Recognition of a DUF7683 domain by a minibinder

A loop phenylalanine, set between a proline and a leucine, is the most distinctive residue of this site on the DUF7683 domain-containing protein from Mycobacteriaceae. All structures and outcomes described here come from computation, and none has been measured in an experiment.

Target sequence: MWQLEGYNAKTEDLECEIPLPQLDSSGVRQILHIDDDQPIEPFLFEANDPATLNQLLSFSDESINVEPSLTYFLAFSSD

Starting minibinder, 89 residues: GSSGKYTVSFELDAPPRKAKYLNLGYSKDKPRNRLKLDLEQDGKGNIKRASTKASSEEEAEEIIEIVREKKDYLASYGLILLENFTITQ

Predicted starting complex, target first:
């Protein structure tokens, strides 16, 4: 399952995980403009651009406020 | 960040990718933290190295072990692991 991960910019510790149950790999490729023949699951993608972040958050089941102190990444989580 | 005293580095060979980081699972020290591995690209965009920070020599060695365990996983995605690991301070 794809999720957003918020890291503390100073400590680099993971502070938040936001599941994106409505997002599949096809959607990730469309949002990030990645060709179908490129792998995406083994990578972390920066997601700090506000437009990209808000688009990704639309795939969450909950209304989530962005924490401006965090650095966000899009990740594939096997669980 | 300045949280790590050590840099773990190793060589990869792969074509250009949009991402700047590898996701190789989780740290044993901080099980909720991902091993976030920075990718270094050459002038043509090919991936040539990966690196990350570690707070101790023991953590650095654990990271190397995790990367070695993922050799076949990486290869299945077209990332060829070259076993040229370094730990620098």
């Amino acid at each position: 399952m794809w999720q957003l991960e918020g890291y503390n910019a100073k400590t680099e510790d993971l502070e938040c995980e936001i599941p994106l149950p409505q997002l599949d790999s096809s959607g990730v490729r469309q949002i990030l403009h990645i060709d179908d023949d490129q792998p995406i699951e083994p990578f972390l993608f920066e997601a700090n651009d506000p437009a990209t972040l808000n688009q990704l958050l639309s795939f969450s089941d909950e209304s989530i406020n962005v924490e401006p102190s965090l650095t966000y990444f899009l990740a594939f989580s096997s669980d | 960040g300045s949280s790590g005293k050590y840099t773990v580095s190793f060589e990869l060979d792969a074509p250009p990718r949009k991402a700047k980081y590898l996701n190789l699972g989780y740290s044993k020290d901080k099980p909720r933290n991902r091993l976030k591995l920075d990718l270094e690209q050459d002038g043509k965009g090919n991936i040539k190295r990966a690196s990350t920070k570690a707070s101790s020599e023991e953590e650095a060695e654990e990271i190397i072990e995790i990367v070695r365990e993922k050799k076949d996983y990486l290869a299945s995605y077209g990332l060829i692991l070259l076993e040229n690991f370094t730990i620098t301070q």

That phenylalanine is the target's Phe43, and the starting binder surrounds it with Arg17, Ala19, Leu22, Leu39 and Leu79. Next to it, the binder's second strand pairs with the target backbone at Pro42 and Leu44. Every mutation is made in the binder, and each mutant is compared with the reference, the best design so far.

Mutant 1. Ala19Arg, Leu22Ser, Arg32Tyr and Lys36Asn are made together. Ala19 lies against target Phe43 and Phe45, Leu22 against Phe43, and Lys36 against Leu44 and Phe73, while Arg32 forms a salt bridge with target Glu17. The set is predicted to be strongly deleterious and is dropped. No reliable pose emerges. Lost nonpolar contact around Phe43 is a plausible cause, but no single mutation can be blamed.

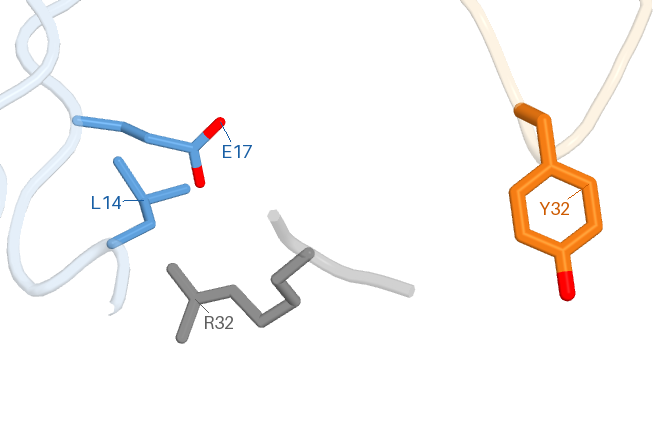
Arg32Tyr, laid onto the earlier pose near target Leu14 and Glu17, with the old side chain gray, the new one orange and target residues blue. Here and below, any dashes link polar atoms that lie close in one sampled model; the discussion ignores those that don't recur across predictions.

Mutant 2. This mutant combines Pro16Thr, Tyr21Ser, Tyr73Phe and Tyr77Asp. Pro16 grazes target Gln38, and Tyr21, on the pairing strand, covers target Leu44, Glu46 and Phe73. From the helix, Tyr73 meets target Pro42, and Tyr77 meets Pro39, Glu41 and Pro42. A much weaker binder is expected, so the starting design stays. The complex cannot be placed with confidence, perhaps because two broad rings are gone and Asp77 would bring negative charge toward target Glu41.

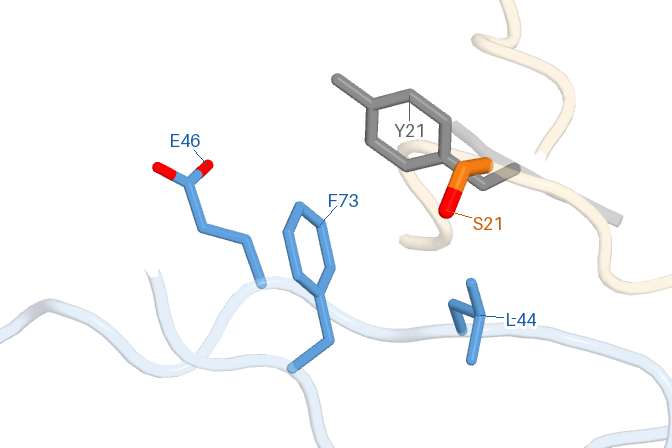
Tyr21Ser beside target Leu44, Glu46 and Phe73.

Mutant 3. Arg17Tyr replaces a loop residue that rests on target Pro39 and Phe43. It is predicted to boost binding greatly, and this mutant becomes the reference. Tyr17 keeps both contacts and adds target Gln38, although binder Lys18 loses target Ile34 and binder Ala19 loses Phe45. A flat aromatic ring probably fits the proline and phenylalanine better than a flexible, charged chain does.

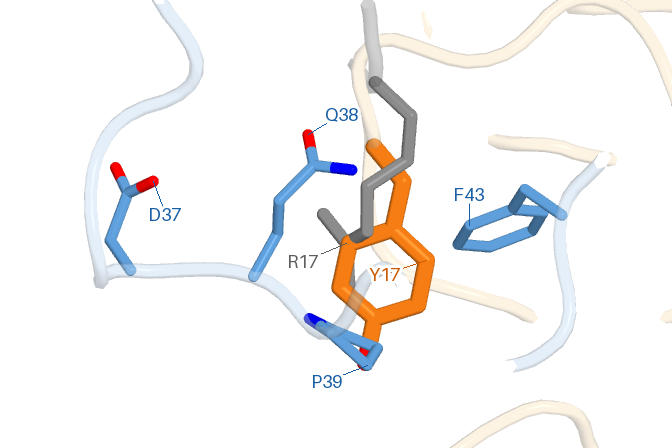
Arg17Tyr with target Asp37, Gln38, Pro39 and Phe43.

Mutant 4. Lys30Arg alters a loop residue with no persistent target contact. The prediction is neutral, and the reference stands. Arg30 finds no partner either, consistent with an exchange of like charges outside the interface.

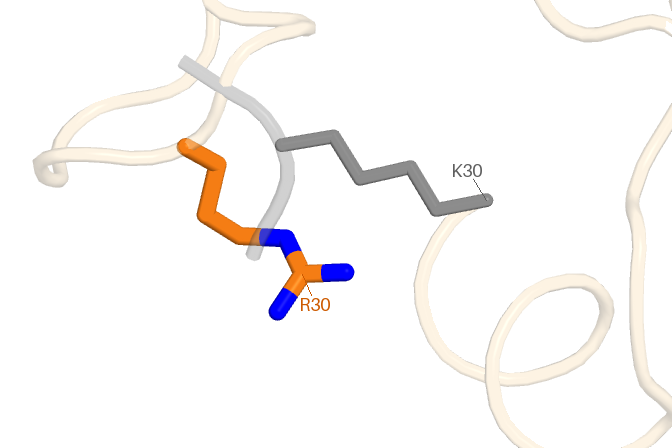
Lys30Arg, with the old binder laid onto the new pose and no target residue near enough to draw.

Mutant 5. The mutations are Lys18Asn, Leu22Asp, Tyr26Lys and Arg32Phe. Lys18 makes a backbone hydrogen bond to target Gln38, Leu22 sits against target Pro42 and Phe43, and Tyr26 brushes target Gln3 and Glu5. Arg32 has no stable partner in this reference. The combination is expected to hurt badly and is discarded. It yields no dependable pose. Asp22 is a natural suspect, since burying a carboxylate against nonpolar rings is costly, though its effect is not isolated.

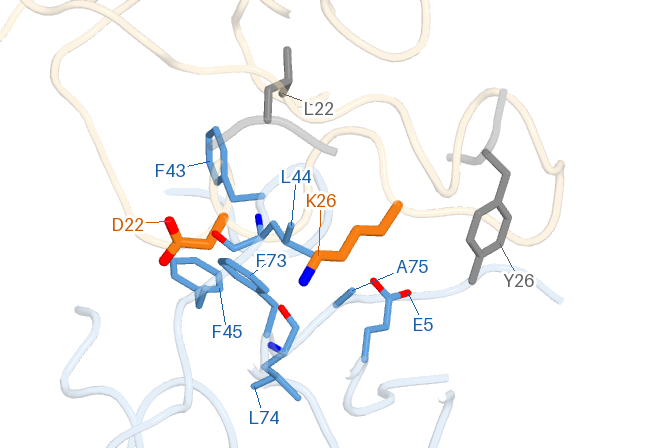
Tyr26Lys and Leu22Asp, laid onto the earlier pose near target Glu5, Phe43, Leu44, Phe45 and Phe73.

Mutant 6. Leu79Tyr changes a loop leucine that contacts target Phe43. This one mutation is predicted to diminish binding sharply, and Leu79 is kept. The model no longer settles on a pose. The space beside Phe43 probably accepts a branched aliphatic group but not a longer, rigid ring with a polar tip.

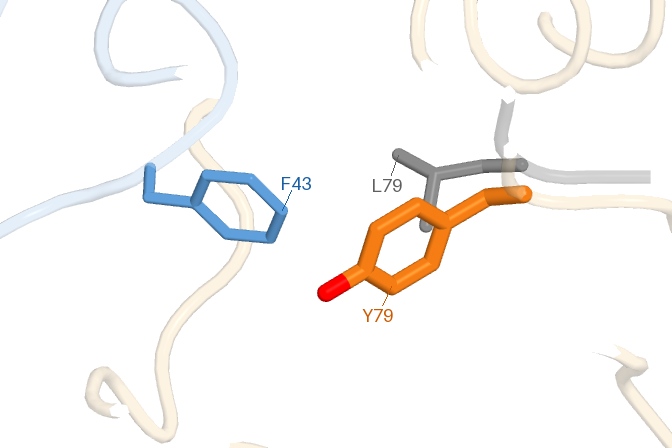
Leu79Tyr next to target Phe43.

Mutant 7. Tyr17Leu, Ala19Ser, Lys20Arg and Asn33Asp all fall in loops. Tyr17 spans target Gln38, Pro39 and Phe43, Ala19 touches Phe43, Lys20 pairs with target Glu46, and Asn33 has no regular contact. The mutant is expected to be a far weaker binder and is set aside. No trustworthy complex is obtained. Removing the ring at 17 and adding a hydroxyl at 19 may both spoil the enclosure of Phe43.

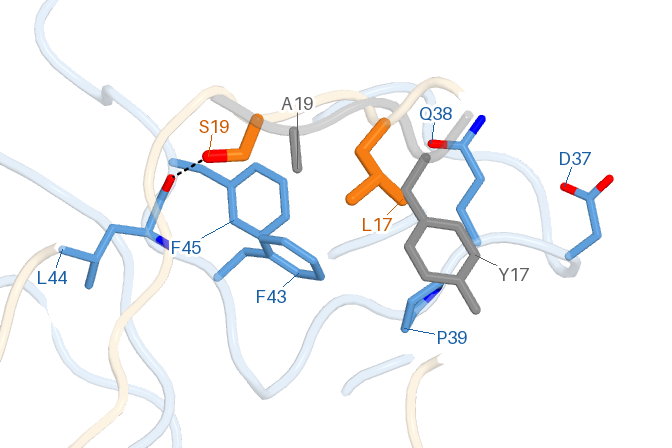
Tyr17Leu and Ala19Ser along the target stretch that includes Gln38, Pro39, Phe43 and Phe45.

Mutant 8. Four tyrosines change in Tyr21Gln, Tyr26His, Tyr73His and Tyr77His. Tyr21 lies over target Leu44, Glu46 and Phe73, and Tyr26 skims target Gln3 and Glu5. Tyr73 and Tyr77 share target Pro42, with Tyr77 also reaching Pro39 and Glu41. The predicted effect is severely deleterious, leaving the reference in place. Gln21 retains the backbone bond to Leu44 but packs only against Phe73, His26 is disengaged, His73 hardly reaches Pro42, and His77 loses Glu41. New bonds from binder Lys30 to target Asp13 and from binder Asn33 to the target's Leu14 backbone apparently cannot offset the reduced packing.

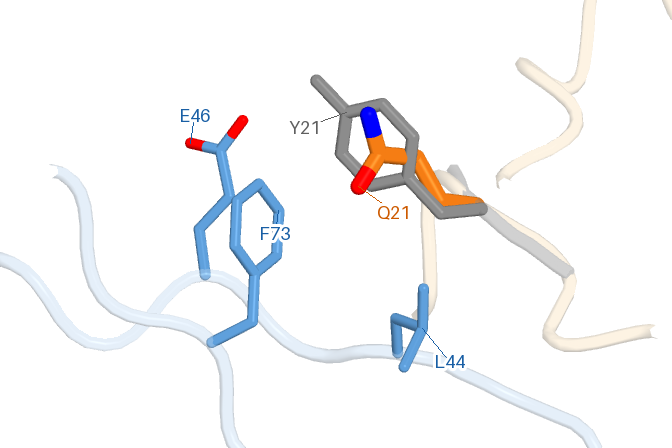
Tyr21Gln with target Leu44, Glu46 and Phe73.

Mutant 9. Arg32Lys exchanges a loop residue that lacks a lasting contact in the reference. Binding is predicted to be essentially unchanged, and Arg32 stays. Lys32 is equally unengaged and preserves the charge, which likely explains the tolerance.

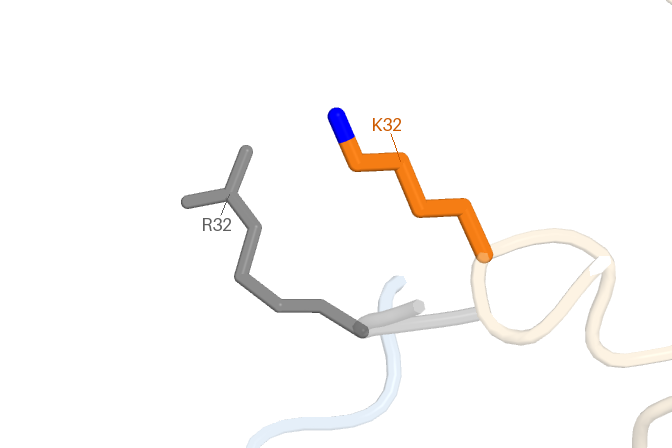
Arg32Lys, with the old binder laid onto the new pose and no target residue within drawing range.

Mutant 10. Asn33Gln lengthens a loop amide that has no consistent partner. It is expected neither to help nor to hurt, and is not adopted. Even with the extra methylene, Gln33 makes no durable contact.

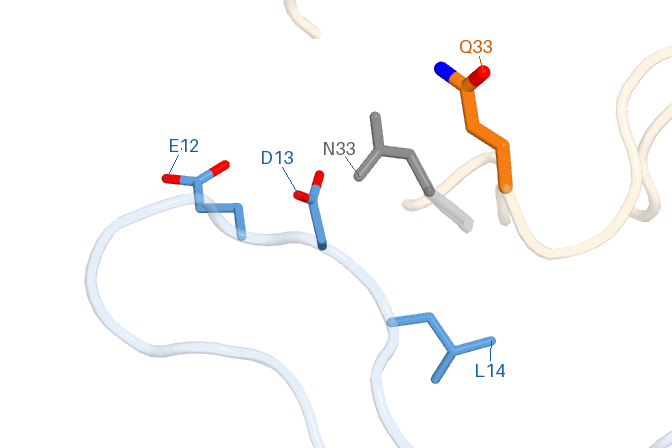
Asn33Gln near target Glu12, Asp13 and Leu14.

Mutant 11. Lys30Arg and Asn33Gln return, joined by Arg34Ser and Leu37Ala in the third strand. Of the old residues only Arg34 engages the target, packing against Glu5 and forming a salt bridge with it. The set is predicted to be beneficial, and all four mutations enter the reference. Ser34 hydrogen-bonds to target Glu5 and touches Leu44. Gln33 now meets target Tyr7 and Leu14 and bonds to the Glu12 backbone, while Arg30 and Ala37 remain unengaged. Binder Arg32 recovers its salt bridge with target Glu17, and binder Leu79 reaches target Pro42. Since the mutations at 30 and 33 are neutral alone, the gain probably needs a smaller residue at 34 or 37, perhaps letting this region sit closer.

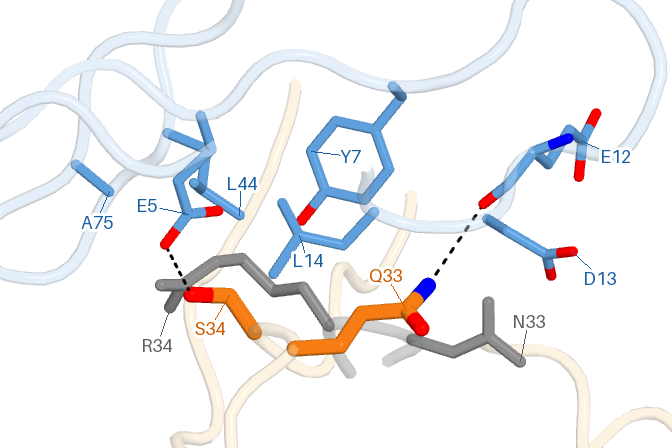
Arg34Ser and Asn33Gln among target Glu5, Tyr7, Glu12, Leu14 and Leu44.

Mutant 12. Gly4Ser adds a side chain near the binder's amino terminus, where the glycine has no sustained target contact. A neutral effect is predicted, and Gly4 remains. Ser4 also stays out of the interface, so it presumably has little to influence.

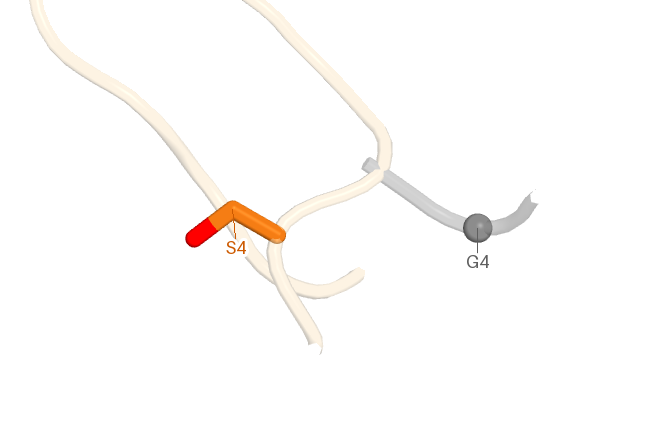
Gly4Ser, with the old binder laid onto the new pose and no target residue close enough to show.

Mutant 13. Tyr26His shrinks a second-strand ring that only grazes target Gln3, Glu5 and Ser77. No appreciable change in binding is expected, and the tyrosine is retained. His26 gives up those light contacts, suggesting that they contribute little in this reference.

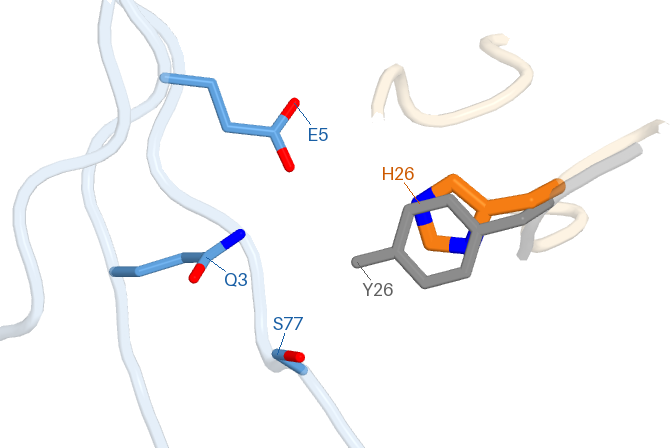
Tyr26His facing target Gln3, Glu5 and Ser77.

Mutant 14. Gln33Glu puts a charge on the residue that meets target Tyr7 and Leu14 and bonds to the Glu12 backbone. The mutation is predicted to be neutral and is not carried forward. Glu33 keeps only a faint touch on Leu14, so the glutamine's contacts seem dispensable.

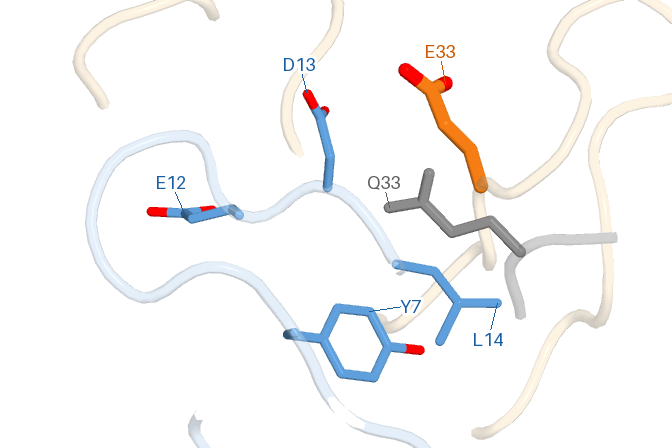
Gln33Glu with target Tyr7, Glu12, Asp13 and Leu14.

Mutant 15. Leu35Tyr enlarges a third-strand residue in marginal contact with target Leu44. The result is expected to be a stronger binder, and it takes over as the reference. Tyr35 itself holds no contact with the target. Instead, binder Tyr26 gains hydrogen bonds to target Gln3 and Glu17 and packs against Leu14. Binder Gln33 leaves target Tyr7 and Leu14, and binder Ser34 loses its bond to Glu5. The benefit appears indirect, possibly through repositioning of the neighboring strand.

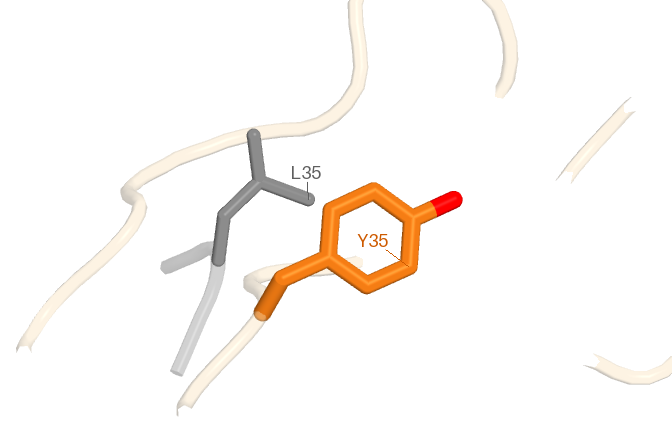
Leu35Tyr, with no target residue near enough to draw.

Mutant 16. Asn23Trp affects a second-strand residue that pairs with the backbone of target Pro42, touches Phe43 and Leu44, and hydrogen-bonds to the Phe76 backbone. It is predicted to diminish binding, so Asn23 is kept. Trp23 preserves both bonds and the Leu44 contact but trades Phe43 for target Ala75. Binder Tyr26 and Ser34 gain bonds to target Glu5 and Tyr7, respectively, while binder Gln33 loses one to target Asp13. The bulky indole may shift an already close fit.

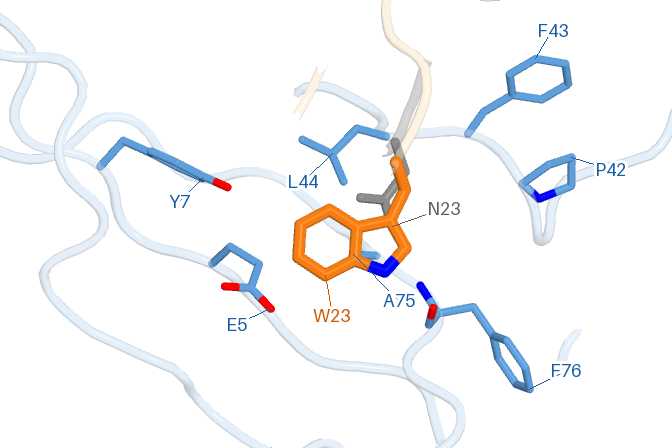
Asn23Trp among target Pro42, Phe43, Leu44, Ala75 and Phe76.

Mutant 17. Asp13Asn, Tyr17Phe, Gly25Glu and Gln33Gly are introduced together. Binder Asp13 and Gly25 have no fixed partners, Tyr17 covers target Gln38, Pro39 and Phe43, and Gln33 bonds to target Asp13. The combination is expected to hurt and is not kept. Asn13 remains unengaged, Phe17 maintains the ring's contacts, and Gly33 merely skims the target loop. Glu25 bonds to target Ser77 and Ser78 but approaches the like charge of target Asp79, and binder Tyr26 loses target Gln3, Leu14 and Glu17. Repulsion and the displaced Tyr26 are plausible causes, though the mutations cannot be separated.

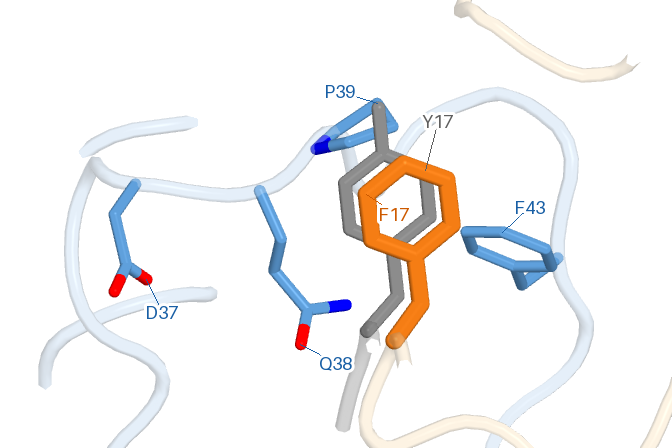
Tyr17Phe with target Asp37, Gln38, Pro39 and Phe43.

The best design is mutant 15, which carries Arg17Tyr, Lys30Arg, Asn33Gln, Arg34Ser, Leu35Tyr and Leu37Ala. Its interface is modelled with confidence, and it is predicted to bind far more strongly than the starting design.

Final sequence: GSSGKYTVSFELDAPPYKAKYLNLGYSKDRPRQSYKADLEQDGKGNIKRASTKASSEEEAEEIIEIVREKKDYLASYGLILLENFTITQ

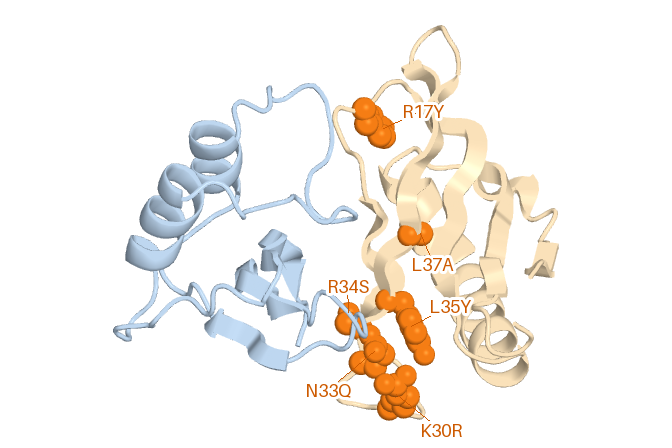
The final complex, with the target pale blue, the binder pale orange and side chains that differ from the start as orange spheres.

The predictions favor a closely fitted, largely nonpolar enclosure of target Pro39, Pro42 and Phe43. The clearest preferences are tyrosine over arginine at binder position 17 and leucine over tyrosine at 79, with Ala19, Leu22, Leu39 and Tyr77 completing the surface. Binder Tyr21 and Asn23 pair with the target backbone, with the compact amide preferred to tryptophan at 23, and Tyr21 and Lys36 cover target Leu44 and Phe73. Support for the side chains at 19, 21, 22, 36 and 77 comes only from combined mutations, and position 39 is untested.

At the polar edge, the favored design has Tyr35 accompanying Tyr26 contacts with target Gln3, Leu14 and Glu17, small residues at 34 and 37, and Arg30 and Gln33 facing target Asp13. Positions 30, 32 and 33 tolerate the single substitutions tried. The predictions argue against extra bulk at 23 and 79 and, less directly, against small polar or charged replacements around target Phe43, loss of the interface tyrosines' broad rings, and an acidic side chain near target Asp79.